# A nanobody against a DUF4258 domain-containing protein

The surface this nanobody covered was made of short strands, the loops beside them and part of a helix, with aromatic and charged side chains lying close together. It belonged to our target, a DUF4258 domain-containing protein from Actinomycetota. Every structure and binding effect described here was predicted by computation, and none was measured.

The target sequence: MVFVLERIHARHPELRAEDVAHAWEHAIVSAARSDARPFEYLAVGYDARGRLIEMVGRANENGDWVIWHAFTPPTPKARRELGLE

The starting nanobody: QVQLAESGGGLVQAGGSLRLSCAASGRTFSLDVMGWFRQAPGKERDFVAGINAINGGTYYADSVKGRFTITRDNYKNTLYLQMDSLKPEDTAVYYCKGQIVTRNPMRAEIVWGQGTLVTVSS

A model of the two together, with the target as the first chain:
């Protein structure tokens, strides 16, 4: 299951929880972060509306994802980290 | 699918050193991230150190930074925690954690070892 934190929509009203969850589950690329808190993942994926979204999350003990960052379009930093240019 | 087994715990005097090992077996090529956690009696399990299994990047909890070193031997599929300058507050059961992530869809599997007790006496 994917839990999307409410602060994402509060900061980015155009991003709803279901948009982010869809993009996360169908991420086209993802990587564990080496310079962040342990077990954090950066991912980029499309939502159902065709927007490309960068996201950061972590799996809890049940294997459910918690997503606390999302932004569209992906930043240059996120693209470099994921090898997308 | 993946099993983790810790060893190397024991009793050590404050200021001493200890090296923990975590042997990984099974489908170890699936591991994305590994790390060490610890749990003192009556407390929650706390993060100690982690390593990205793909690129080797490491990160540490502030309380152990500069005293503990995480390394991984990819050939032996073994994770290590070198613990130097040990303090009584480092006393805990130390657990090895592994995370497997599969994609399309994104799924996570968490694997824990059984734990190894470290006791630091004054």
């Amino acid at each position: 299951m994917v839990f999307v934190l409410e602060r994402i929509h509060a900061r980015h009203p155009e991003l709803r929880a279901e948009d982010v969850a869809h993009a996360w589950e169908h991420a086209i690329v993802s990587a564990a972060r080496s310079d962040a808190r342990p077990f954090e993942y950066l991912a980029v994926g499309y939502d159902a509306r065709g927007r490309l979204i960068e996201m950061v999350g972590r799996a809890n003990e049940n294997g459910d994802w918690v997503i606390w960052h999302a932004f569209t379009p992906p930043t240059p930093k996120a693209r470099r980290e994921l090898g997308l240019e | 699918q993946v099993q983790l087994a810790e060893s190397g715990g024991g009793l050590v005097q404050a200021g001493g050193s200890l090296r923990l090992s975590c042997a990984a077996s099974g489908r170890t090529f699936s591991l994305d991230v590994m790390g060490w956690f610890r749990q003192a009696p009556g407390k929650e399990r706390d993060f100690v150190a982690g390593i990205n299994a793909i690129n080797g990047g490491t990160y540490y909890a502030d309380s152990v930074k500069g005293r503990f070193t995480i390394t991984r031997d990819n050939y032996k599929n073994t994770l290590y925690l070198q613990m130097d300058s040990l303090k009584p507050e480092d006393t805990a059961v130390y657990y090895c954690k592994g995370q497997i992530v599969t994609r399309n869809p994104m799924r996570a599997e968490i694997v824990w070892g059984q734990g190894t007790l470290v006791t630091v006496s004054s």

Numbering runs sequentially along each chain, without an antibody numbering scheme. In the starting model, the binder's CDR1 lay against target F39 and Y41, while CDR2 reached the region of target A32 to P38. CDR3 stretched across target W24, E25, S30, E61 and W65, and framework residues met target P38, F39 and E61.

A script chose the mutations, all in the binder. Each candidate was compared with its parent, the best design up to that point.

## Q99D/N104P

Introduced into this binder, Q99D/N104P was a predicted setback for binding. In the parent's CDR3, Q99 rested against target F39, and N104 only grazed target E25. The candidate could not be placed reliably on the target. A charge beside an aromatic ring or a proline constraining the loop might have been responsible, but the pair did not tell us which. We kept the starting design.

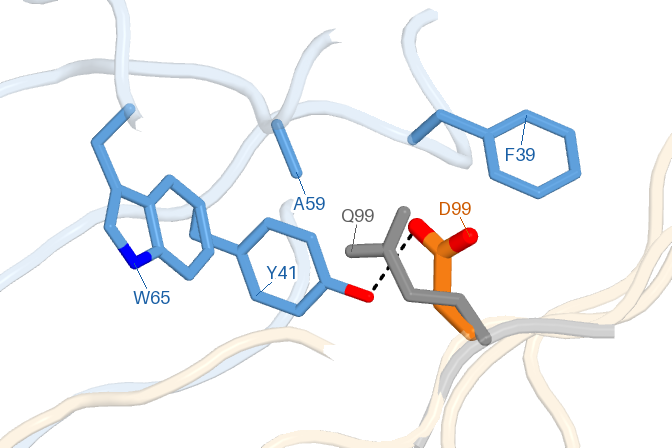
Q99D near target F39, Y41, A59 and W65, with the old side chain in gray, the new one in orange and target residues in blue. Only one of the repeated predictions is pictured each time, with dashes for its possible hydrogen bonds; the text goes by what most predictions agree on, which may be fewer bonds.

## D32E

By the model's reckoning, the D32E variant was a stronger binder than the parent. In CDR1, D32 had packed against target Y41 and hydrogen-bonded to it. Glutamate kept the hydrogen bond, and binder M106 gained packing against target E25. The extra methylene may have let the carboxylate reach the tyrosine more comfortably. This candidate became the parent.

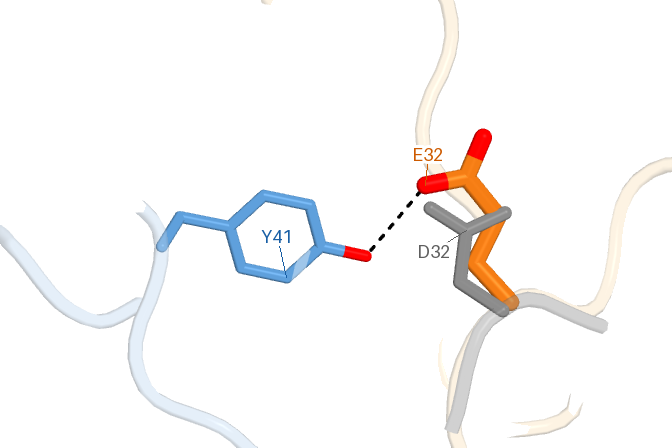
D32E beside target Y41.

## E32W

Now consider E32W, which was predicted to worsen binding sharply. The glutamate's hydrogen bond to target Y41 gave way to a model with no dependable binding pose. Tryptophan has no carboxylate to accept that bond, and its large ring may have been hard to accommodate. E32 stayed.

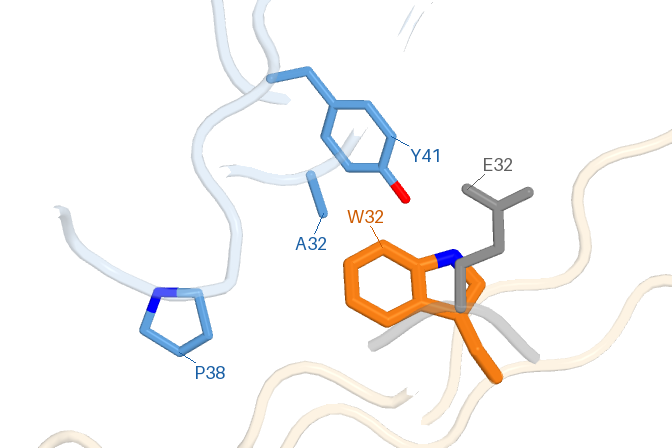
E32W laid onto the earlier design's pose, with target A32, P38 and Y41.

## Y59H

The Y59H variant, set against the parent, was a far weaker binder in the prediction. Y59, in CDR2, had leaned on R37 and P38 in a target loop. With histidine, no convincing arrangement of the complex emerged, so there were no new contacts to explain the size of the loss. The parent was retained.

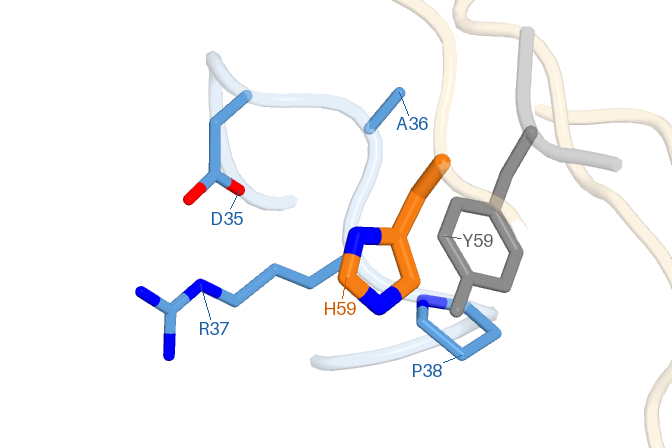
Y59H beside target D35, A36, R37 and P38.

## R107G

For R107G, the computed effect on binding was strongly unfavorable. R107, in CDR3, had formed a salt bridge with E25 on the target's helix, and the glycine candidate found no reliable pose. Glycine removed the positive charge and may also have loosened the loop. We kept the arginine.

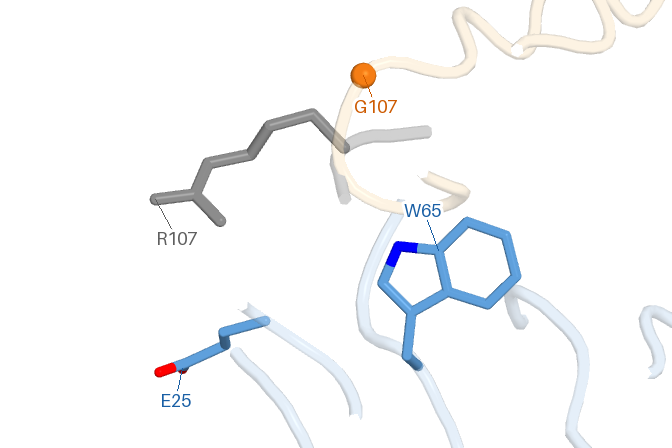
R107G with target E25 and W65.

## Q99V

Introduced into the parent, Q99V was a neutral change for predicted binding. Valine packed against target F39, as glutamine had. Elsewhere, binder F47 gained contact with that ring, while binder Y59 lost its packing on target R37. Glutamine's amide therefore seemed dispensable, though a short hydrophobic replacement brought no net gain. The mutation was not carried forward.

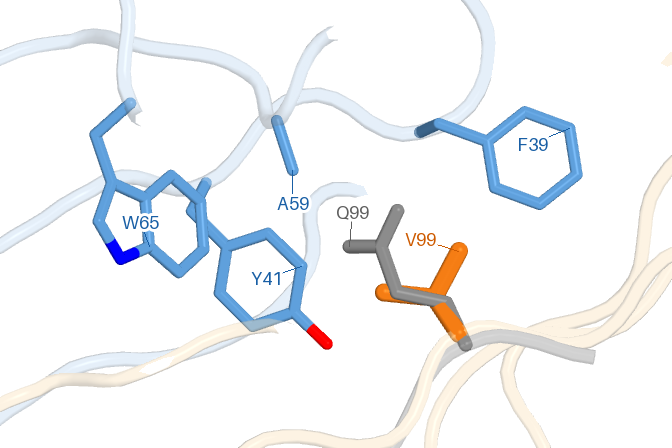
Q99V among target F39, Y41, A59 and W65.

## R107H

The model judged the R107H variant a much weaker binder than the parent. The arginine that had paired with target E25 was again gone, and again the pose was uncertain. Histidine is shorter and mostly uncharged at neutral pH. Together with the glycine result, this suggested that the site needed a positive charge with enough reach. R107 remained.

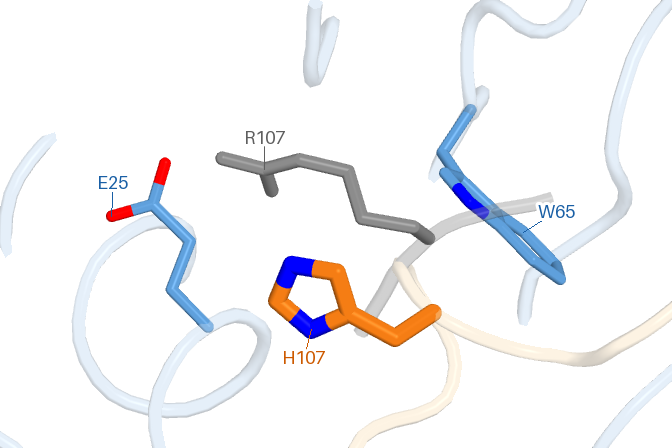
R107H with target E25 and W65.

## E32V/I110N

Take E32V/I110N, which was expected to leave binding about where it was. Valine gave up the hydrogen bond to target Y41 and only brushed that residue and target A32. In CDR3, I110 had made little contact, whereas asparagine hydrogen-bonded to the backbone of target N60 and E61.

Binder Q99 also gained a hydrogen bond and packing with target Y41, while binder R103 traded its bond to target S30 for packing on target I28. Gains may have offset losses, but neither mutation was isolated. The parent stood.

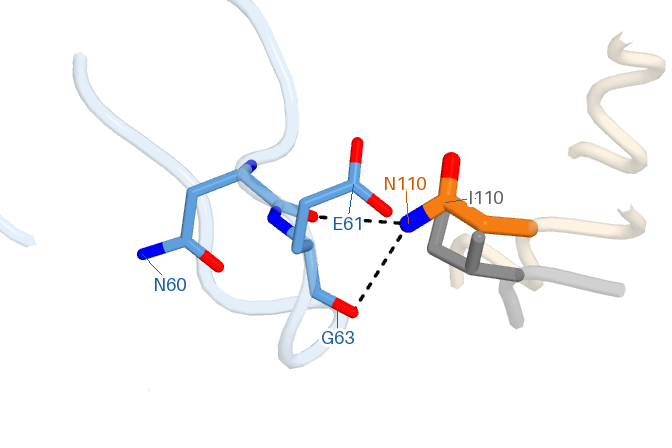
I110N beside target N60, E61 and G63.

## Y59N/N104R

Set against the parent, the Y59N/N104R variant was modelled as a stronger binder. In CDR2, packing shifted from target R37 and P38 with tyrosine to target A36 and R37 with asparagine. In CDR3, N104 had scarcely reached target E25 and H26, while arginine hydrogen-bonded to the backbone of target I28.

Arginine's length suits it to reaching an exposed backbone carbonyl, although we could not divide the credit between the mutations. The result also showed that position 59 did not strictly need tyrosine, despite the histidine outcome. Both mutations entered the new parent.

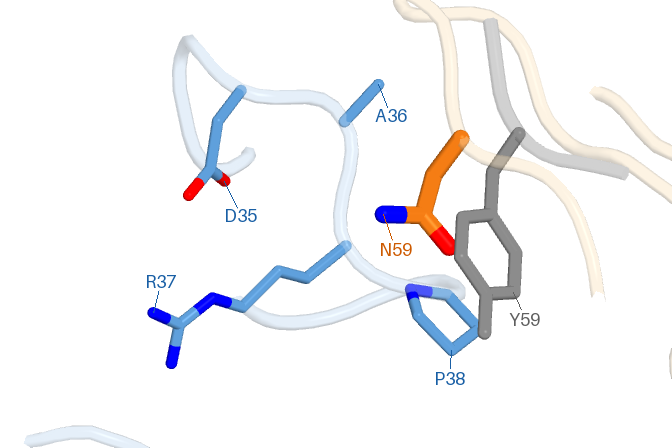
Y59N beside target D35, A36, R37 and P38.

## A108H

The predicted effect of A108H was highly unfavorable for binding. This CDR3 alanine had sat against target W65. Histidine touched target A59, G63 and D64 as well, so a wider set of contacts came with a worse outcome. The ring plausibly crowded a space suited to a methyl group. We kept A108.

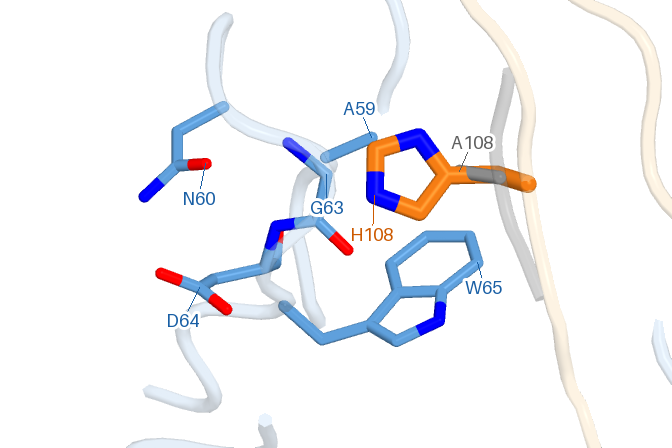
A108H among target A59, N60, G63, D64 and W65.

## P105I

Placed in this binder, P105I was a large setback for modelled binding. The CDR3 proline had packed against target E25, which isoleucine hardly reached. Nearby, binder R103 lost its hydrogen bond to target S30 and simply rested against it. Proline restricts the backbone, so it may have been holding this stretch in a shape that fitted the target. P105 stayed.

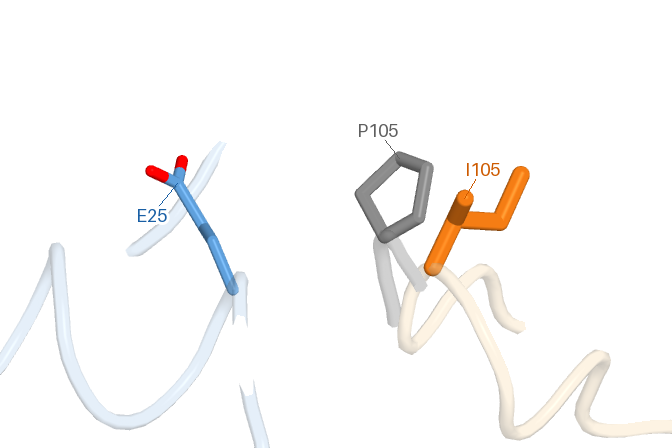
P105I beside target E25.

## G98R

By the model's estimate, the G98R variant bound far more weakly than the parent. G98, near the base of CDR3, had only skimmed target F39, and arginine made no lasting contact with the target. The contacts did little to explain the loss; perhaps the loop needed glycine's small size or backbone freedom. The candidate was set aside.

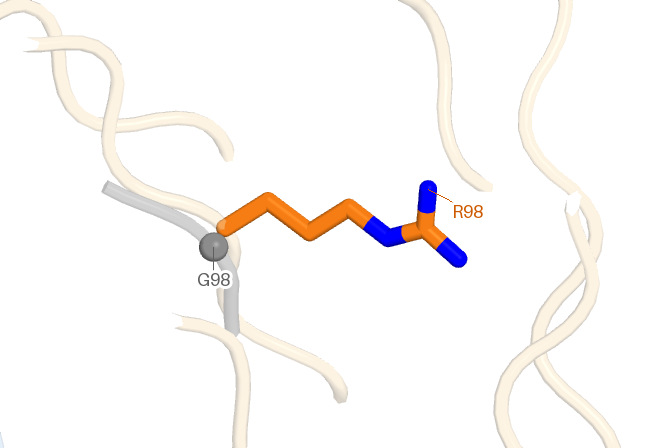
G98R, with no target residue close enough to be drawn.

## R103L

Next consider R103L, which worsened predicted binding. This CDR3 arginine had hydrogen-bonded to both the side chain and the backbone of target S30. Leucine, whose side chain cannot form such bonds, packed against target A27 and V29. Binder R104 gained contact with target H26, but binder P105 lost its packing on target E25. The new packing apparently did not repay these losses, and we kept R103.

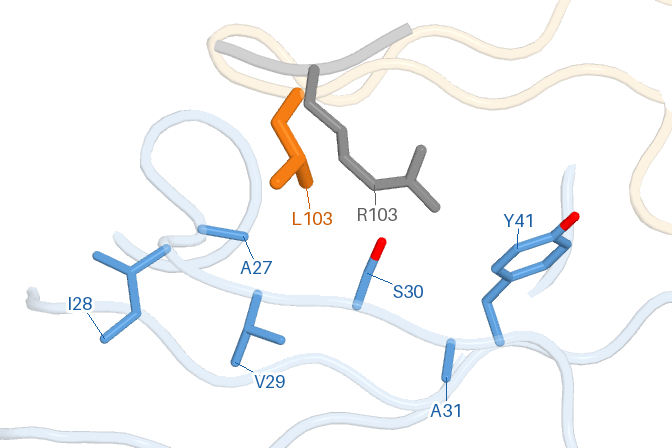
R103L near target A27, I28, V29, S30, A31 and Y41.

## G98R/R103F

The G98R/R103F variant, compared with the parent, was computed to be a far weaker binder. It replaced both the glycine near target F39 and the arginine bonded to target S30, and it yielded no trustworthy pose. Since G98R alone had already been very costly in the model, we learned little about phenylalanine itself. Neither mutation was kept.

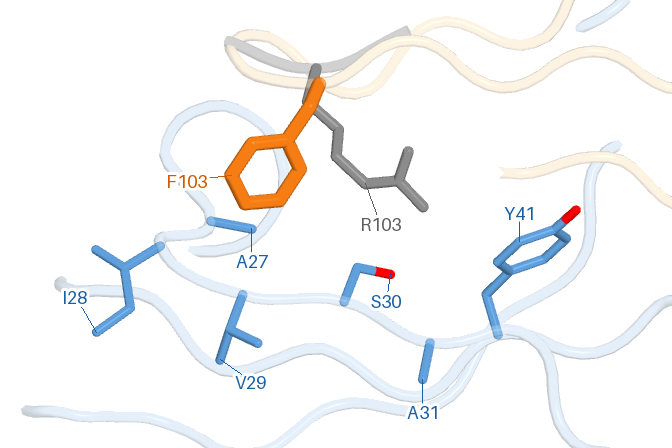
R103F near target A27, I28, V29, S30, A31 and Y41.

## Q99I

For Q99I, the predicted effect on binding was favorable. Where glutamine had packed against target F39, isoleucine lay against both F39 and Y41, and binder A108 gained contact with target G63. Isoleucine is one carbon larger than the valine that had been neutral in an earlier parent, and that reach may have let it span the two rings. This candidate became the parent.

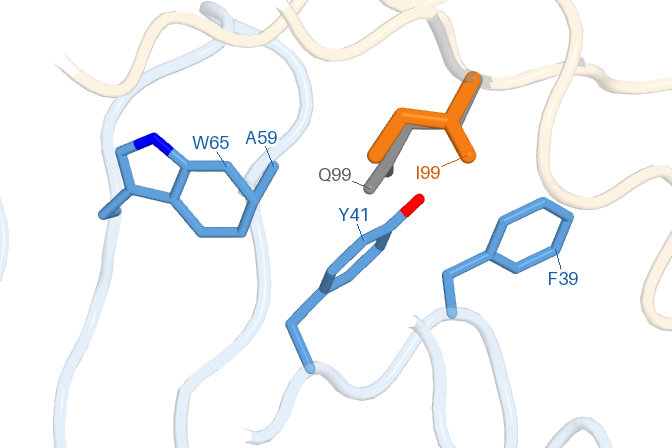
Q99I among target F39, Y41, A59 and W65.

## K97R

Introduced into this parent, K97R was a major setback for predicted binding. The CDR3 lysine had packed against target F39 while forming a salt bridge with target E61. Arginine kept the packing but lost the bridge. Framework W112 also lost its packing on target E61, although binder V33 gained contact with target P38. With the charge conserved, the likely problem was fitting arginine's broader tip. K97 stayed.

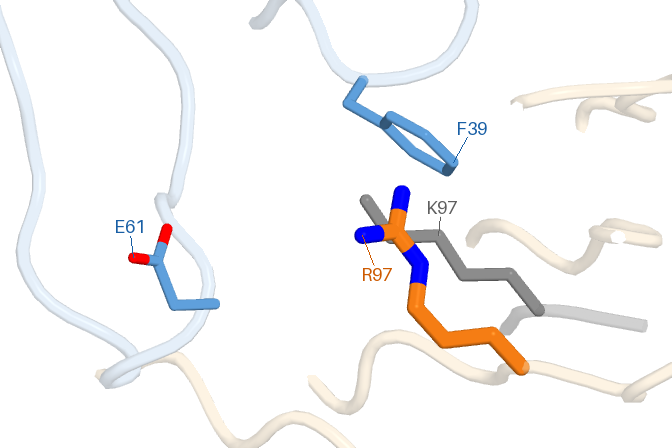
K97R with target F39 and E61.

## E32N

In the model's assessment, the E32N variant was a much weaker binder than the parent. Glutamate had hydrogen-bonded to target Y41 and packed against it, while asparagine held no consistent contact. Binder R103 exchanged its bond to target S30 for one to the target's I28 backbone, along with packing on V29 and S30. Binder F47 and A108 lost their packing on target P38 and G63, respectively.

Losing the acid's grip on the tyrosine may have unsettled the interface, although valine had been tolerated here alongside I110N. We kept E32.

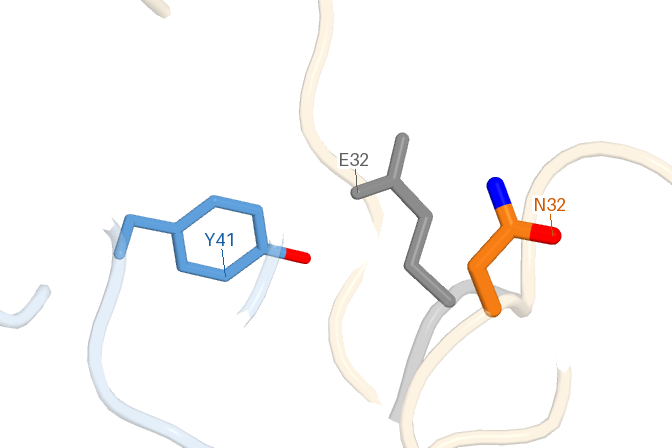
E32N beside target Y41.

## The resulting design

The best design carried D32E/Y59N/Q99I/N104R. Its predicted binding was far better than that of the starting nanobody, and its interface was modelled with moderate confidence.

Its sequence: QVQLAESGGGLVQAGGSLRLSCAASGRTFSLEVMGWFRQAPGKERDFVAGINAINGGTNYADSVKGRFTITRDNYKNTLYLQMDSLKPEDTAVYYCKGIIVTRRPMRAEIVWGQGTLVTVSS

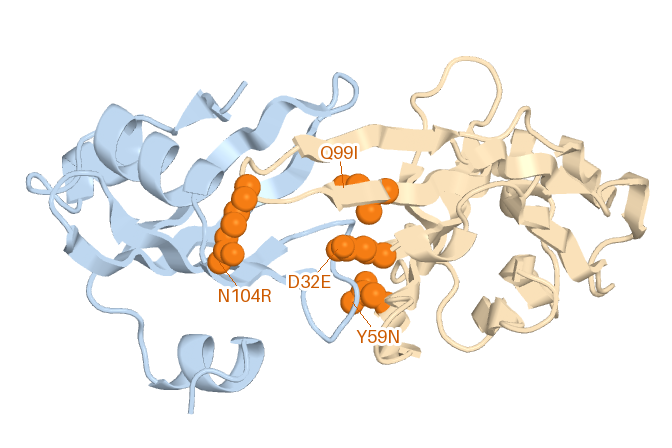
The whole final complex, with the target in pale blue, the binder in pale orange and the side chains that differ from the start as orange spheres.

## What this target wanted

The predictions favored hydrophobic side chains over the target's aromatic residues. Binder V33, F37 and I99 covered target F39, while I99 and V101 met target Y41. Binder V101, M106 and the small A108 lay against target W65, with M106 also making backbone hydrogen bonds to target E25 and W65. Of these positions, only 99 and 108 were varied.

Around that patch, the predictions favored polar groups of the right length and shape: binder E32 for target Y41, K97 for target E61, and R103 for target S30. Arginine was also preferred at binder position 107, where it had paired with target E25 in an earlier parent. N59 and R104 were favored as a pair, and in the final model R104 bonded to the backbone of target A27.

The changes to avoid, according to these predictions, were bulk at binder positions 98 and 108, loss of proline at 105, histidine at 59, and tryptophan or asparagine at 32. Even the charge-conserving K97R was disfavored, so a side chain's fit appeared to matter as much as its chemical class.